How does an antibody grip a surface where charged side chains sit shoulder to shoulder with oily ones? Burying a charge costs energy unless a partner replaces the water it loses, while nonpolar groups need a close fit. This site, on NADH dehydrogenase from Nitrososphaerota, presents both kinds across helices and neighbouring loops. All structures and binding effects described here are computed, and none has been measured.

The target sequence is: MSTKREDILDVAYFIRDELGYDHAESVAGVDYPDSKEIEIVYHLSSYTDEQKESQILSLATRVPREDIPHPGKDRSRTPTLRDVFYSVEFHERECFEMFGVYFEGHPDNRRLLLPEDWADIPPFRKDFKIKGR

The starting antibody Fv is: VH: DVQLQESGPSLVKPSQTLSLTCSVTGDLHLVLKLSWIRKFPGNRLEYMGYVNIDDSTFYNPSLKSRISITRDTSKNQYYLDLNSVTTEDTATYYCANGSMEYWGQGTLVTVSA VL: DIVLTQSPATLSVTPGNSVSLSCRASQSVHKDLHWYQQKSHESPRLLIKYATRLNSGIPSRFSGSGSGTDFTLSINSVETEDFGMYFCQQLYSKLRTFGGGTKLEIK

Numbering runs sequentially along each chain. Antibody residues are marked heavy or light, and all others belong to the target. Each design is made from the best so far, called the incumbent, and compared with it.

Q: Light Tyr50 lies against the target's Tyr13 and hydrogen bonds to Asp17. What follows from changing light tyrosine 50 to tryptophan?

A: The substitution is predicted to diminish binding sharply and is discarded. No reliable pose emerges, so new contacts cannot be read. Tryptophan is bulkier and lacks the hydroxyl, so it may be unable to fit against Tyr13 while also satisfying Asp17.

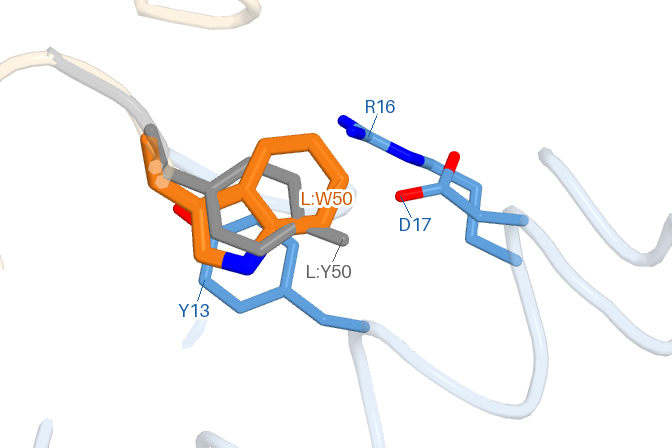
Light tyrosine 50 to tryptophan is overlaid on the earlier pose near Tyr13, Arg16 and Asp17, with the old side chain gray, the new one orange and target residues blue. Here and below, any dashes link polar atoms that lie close in one sampled model; the description keeps to bonds found in a majority of the models.

Q: Light His30 rests on Tyr86. How does the design fare with light histidine 30 to asparagine?

A: Computed binding is about level, and the incumbent stays. Light Asn30 still touches Tyr86 and adds a hydrogen bond to it, which may merely replace one with water.

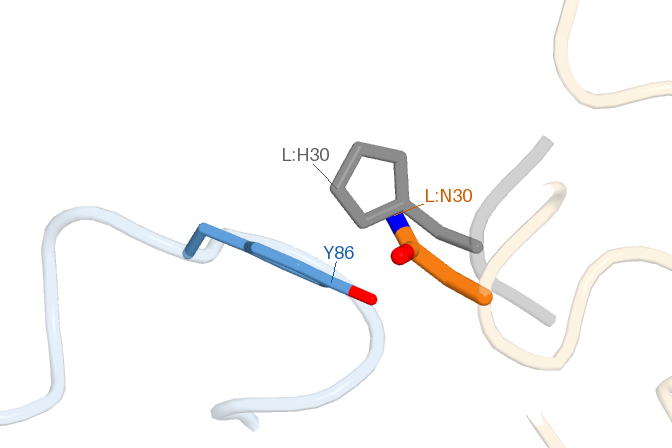
Light histidine 30 to asparagine is shown beside Tyr86.

Q: Heavy Asn52 grazes Glu18, while heavy Asp54 forms a salt bridge with Lys52 but sits near the negative Asp49. What happens with heavy asparagine 52 to glycine and heavy aspartate 54 to leucine?

A: This design is predicted to bind more tightly and becomes the incumbent. Heavy Gly52 makes no lasting contact, and heavy Leu54 only brushes Gln51. However, heavy Ile53 now packs against Leu19 and Lys52, and light Asp32 hydrogen bonds to Tyr86. Better packing and relief from repulsion may outweigh the lost salt bridge, though neither substitution is tested alone.

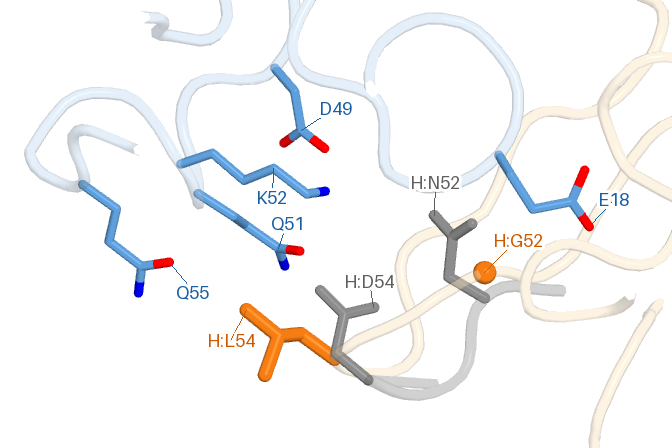
Heavy asparagine 52 to glycine and aspartate 54 to leucine appear with Glu18, Asp49, Gln51 and Lys52.

Q: Heavy Leu32 contacts Phe14, Glu18 and Leu19, and its backbone hydrogen bonds to Glu18. What is the effect of heavy leucine 32 to glycine?

A: Computed binding goes up, and the glycine is carried forward. The side-chain packing disappears, but the backbone bond survives. Heavy Lys33 trades its bond to the Asp17 backbone for a main-chain bond to the Glu18 backbone. A smaller, more flexible residue may let the loop settle better around Glu18.

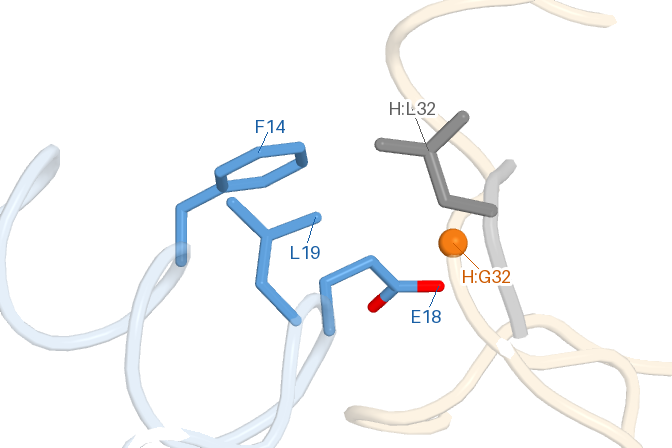
Heavy leucine 32 to glycine is drawn with Phe14, Glu18 and Leu19.

Q: Heavy Gly32 bonds to Glu18 through its backbone, and light Arg96 just reaches Asp17. What comes of heavy glycine 32 to proline with light arginine 96 to glutamate?

A: The pair is far inferior by the score, yields no trustworthy pose and is dropped. Proline has no backbone NH to offer Glu18, and glutamate would bring negative charge toward Asp17. Either or both could be responsible.

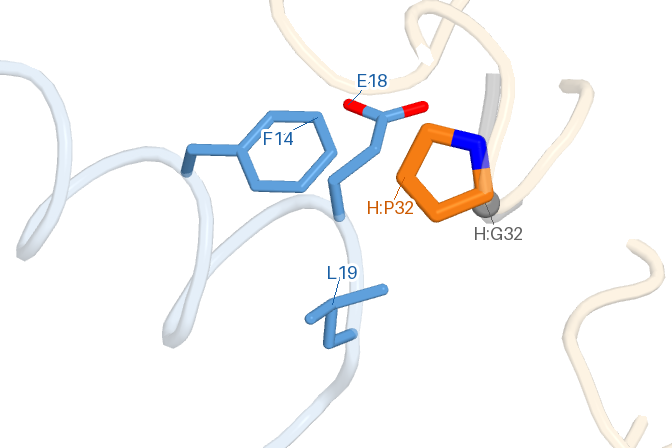
Heavy glycine 32 to proline is overlaid on the earlier pose near Phe14, Glu18 and Leu19.

Q: Heavy Lys33 uses its main chain to hydrogen bond with Glu18. Does heavy lysine 33 to arginine make a difference?

A: Predicted binding barely moves, so the lysine remains. Arginine preserves those bonds and adds some packing on Glu18. The tie makes sense if the backbone does most of the work.

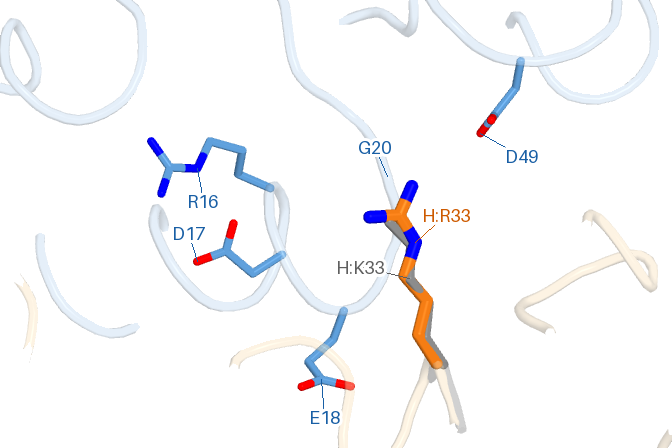
Heavy lysine 33 to arginine is shown near Asp17, Glu18 and Gly20.

Q: Light Tyr92 has no persistent target contact in the incumbent. What about light tyrosine 92 to phenylalanine?

A: The two designs are about equal by the score, and the incumbent stands. Phenylalanine makes no lasting contact either, so the missing hydroxyl probably costs little.

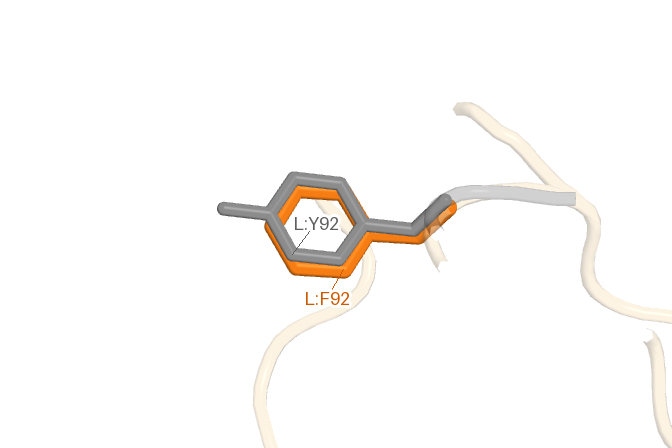
Light tyrosine 92 to phenylalanine is shown with no target residue close enough to draw.

Q: Light His30 touches Tyr86, and light Tyr50 engages Tyr13 and Asp17. How do light histidine 30 to phenylalanine and light tyrosine 50 to leucine perform together?

A: Computed binding goes down steeply, and both are set aside. The model cannot place the complex with confidence. Leucine cannot hydrogen bond to Asp17, and light position 50 has already proved sensitive, but the phenylalanine may share the blame.

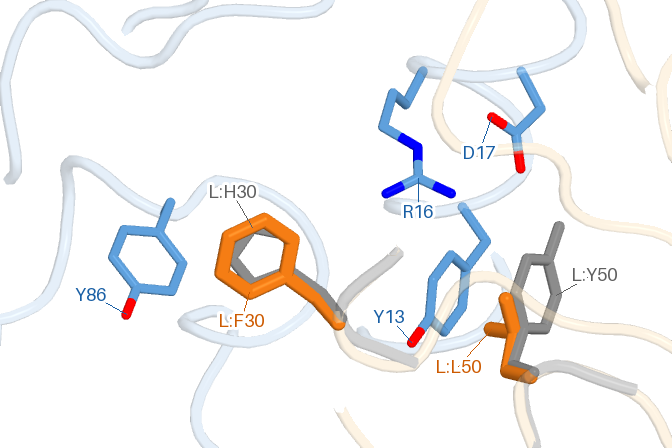
Light histidine 30 to phenylalanine and tyrosine 50 to leucine are overlaid on the earlier pose near Tyr13, Asp17 and Tyr86.

Q: Heavy Lys33 bonds to Glu18 and heavy Ile53 touches Leu19, while heavy Gly52 and heavy Glu101 lack steady contacts. What results from four heavy substitutions: lysine 33 to arginine, glycine 52 to aspartate, isoleucine 53 to tyrosine and glutamate 101 to phenylalanine?

A: The combination is predicted to boost binding, and all four enter the incumbent. Heavy Arg33 packs on Glu18 and bonds to it and to the Asp17 backbone. Heavy Asp52 forms a salt bridge with Lys52, although it lies near Asp49. Heavy Tyr53 covers Leu19 and Lys52, heavy Leu54 also meets Lys52, and heavy Phe101 has no steady partner. Surrounding Lys52 with both packing and an opposite charge plausibly helps. The arginine was neutral alone, and credit cannot be assigned to any one change.

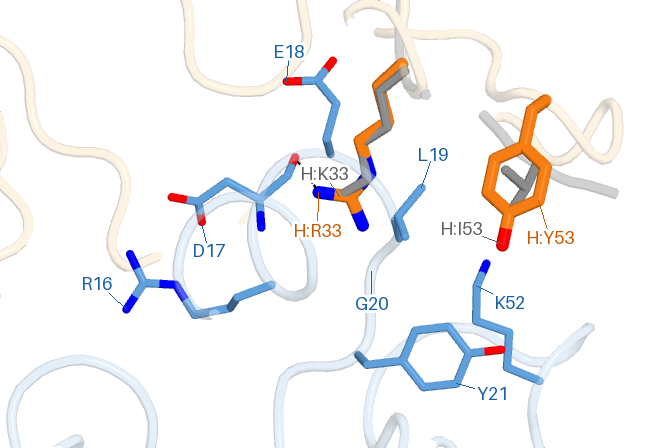
Heavy lysine 33 to arginine and isoleucine 53 to tyrosine appear with Asp17, Glu18, Leu19 and Lys52.

Q: Light Lys94 leans on Thr48 and bonds to its backbone, light Arg96 grazes Asp17, and heavy Leu28 and light Asn55 have no stable contacts. What follows from heavy leucine 28 to isoleucine, light asparagine 55 to histidine, light lysine 94 to leucine and light arginine 96 to tyrosine?

A: Computed binding holds roughly steady, and none is adopted. Light Leu94 scarcely reaches Thr48, and the other new residues make no lasting contact. Heavy Ser56 gains a hydrogen bond to Asp49, which may offset the loss at Thr48.

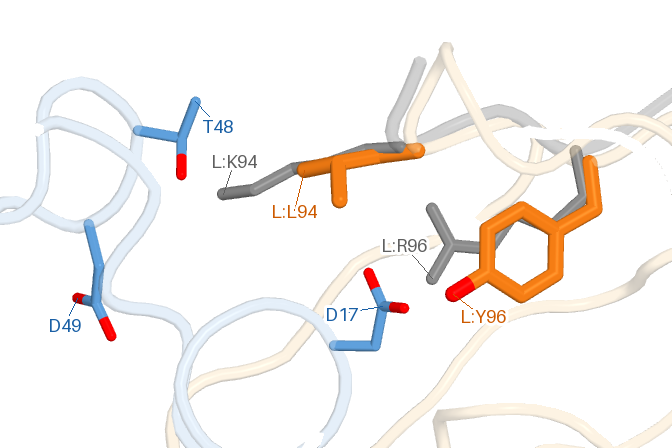
Light lysine 94 to leucine and arginine 96 to tyrosine are drawn with Asp17, Thr48 and Asp49.

Q: Heavy Arg33 engages Asp17 and Glu18, heavy Ser56 touches Gln51, heavy Gly98 bonds to Glu18, and light Tyr50 meets Tyr13 and Asp17. What happens with heavy arginine 33 to lysine, heavy serine 56 to isoleucine, heavy glycine 98 to phenylalanine and light tyrosine 50 to leucine?

A: The design is predicted to bind much more weakly and is not kept. Heavy Lys33 retains the hydrogen bonds but not the packing, and heavy Ile56 still touches Gln51. Heavy Phe98 keeps its backbone bond and presses on Asp17, while heavy Ser99 adds a bond to Glu18. Light Leu50 holds Tyr13 but loses Asp17, and light-chain links from Asp32 to Tyr86 and from Lys94 to Thr48 vanish. Giving Asp17 oily neighbours in place of a hydroxyl is a likely cost, though it is not isolated.

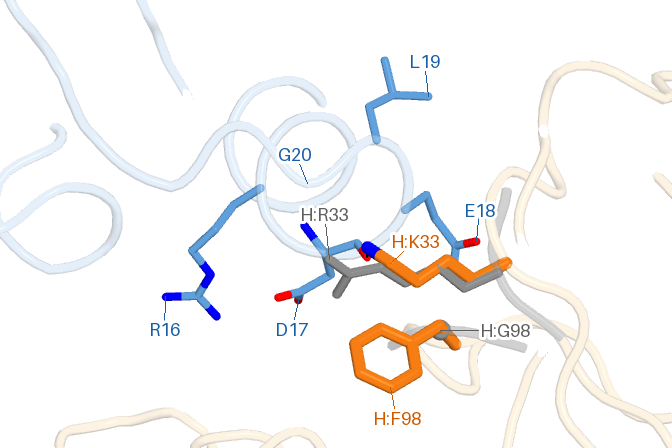
Heavy arginine 33 to lysine and glycine 98 to phenylalanine are shown near Arg16, Asp17 and Glu18.

Q: Heavy Ser99 bonds to Glu18 through its backbone, and light Arg96 brushes Asp17. How do heavy serine 99 to tyrosine and light arginine 96 to asparagine compare?

A: Computed binding goes down, so the incumbent remains. Heavy Tyr99 keeps the bond and packs on Phe14 and Glu18, while light Asn96 has no steady contact. Light His30 replaces light Asp32 in bonding to Tyr86, and light Lys94 stops packing on Thr48. The ring may nudge the interface out of position, but the contacts do not settle the cause.

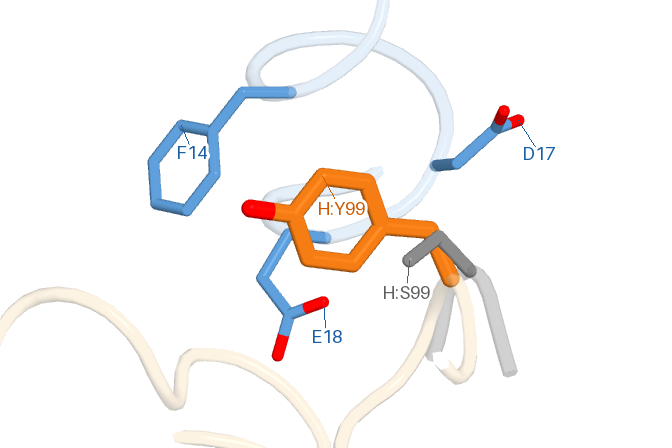
Heavy serine 99 to tyrosine appears with Phe14, Asp17 and Glu18.

Q: Heavy Leu30 skims Phe14 and Glu18, and heavy Leu54 rests against Gln51 and Lys52. What is the outcome of heavy leucine 30 to glycine with heavy leucine 54 to serine?

A: Predicted binding is essentially unchanged, and both leucines stay. Heavy Gly30 skims the same residues, heavy Ser54 hydrogen bonds to Lys52, and heavy Ser56 bonds to Asp49. Polar contacts seem able to stand in for packing here.

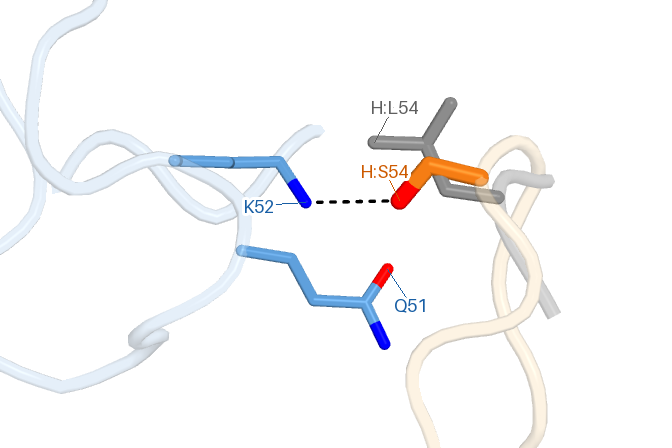
Heavy leucine 54 to serine is drawn with Gln51 and Lys52.

Q: Heavy Asn97 packs on Glu18 and hydrogen bonds to it, while light Asp32 pairs with Arg16 and bonds to Tyr86. What do heavy asparagine 97 to valine and light aspartate 32 to alanine do?

A: They are predicted to diminish binding greatly and are discarded. Heavy Val97 hardly reaches Glu18, and light Ala32 only grazes Arg16, although light Arg96 gains a bond to the Asp17 backbone. Depriving charged target residues of polar partners probably explains the drop, but each substitution's share is unknown.

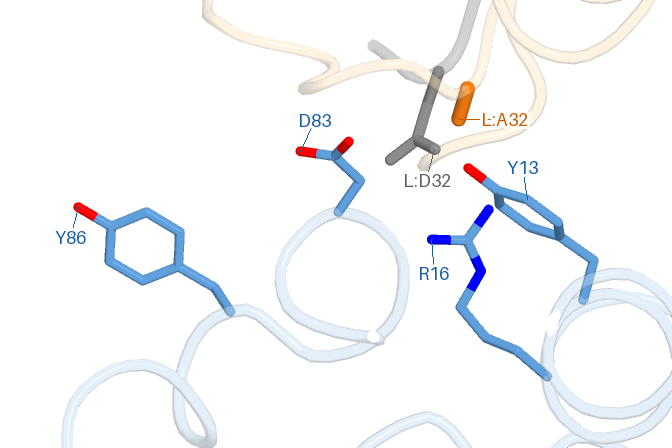
Light aspartate 32 to alanine is shown with Tyr13, Arg16, Asp83 and Tyr86.

The best design overall is the ninth, which is far superior to the start by the score and has a confidently modelled interface. It differs only in the heavy chain, with Gly32, Arg33, Asp52, Tyr53, Leu54 and Phe101.

Its sequence is: VH: DVQLQESGPSLVKPSQTLSLTCSVTGDLHLVGRLSWIRKFPGNRLEYMGYVDYLDSTFYNPSLKSRISITRDTSKNQYYLDLNSVTTEDTATYYCANGSMFYWGQGTLVTVSA VL: DIVLTQSPATLSVTPGNSVSLSCRASQSVHKDLHWYQQKSHESPRLLIKYATRLNSGIPSRFSGSGSGTDFTLSINSVETEDFGMYFCQQLYSKLRTFGGGTKLEIK

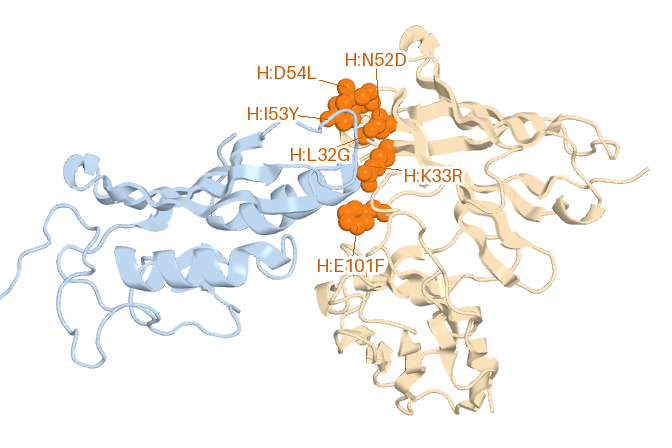
The whole final complex shows the target in pale blue and the binder in pale orange, with side chains that differ from the start as orange spheres.

For this target, the predictions favor surrounding Glu18 with hydrogen-bond donors: the backbones of heavy 32, 33, 98 and 99, along with heavy Asn97. Glycine is preferred to leucine at heavy 32, and lysine or arginine serves at heavy 33. Tyr13 and Asp17 are best met by tyrosine at light 50, since every design replacing it fares much worse. The modelled interface also pairs light Asp32 with Arg16, light Lys31 with Asp83 and light Arg53 with Asp10, though the latter two pairs go untested. Around Leu19 and Lys52, the favored combination is an aspartate at heavy 52 beside a tyrosine at heavy 53, with either leucine or serine tolerated at heavy 54.

The predictions argue against stripping polar partners from Arg16, Asp17 or Glu18. Proline at heavy 32, glutamate at light 96 and large rings at heavy 98 or 99 are also suspect, although each appears only alongside other substitutions.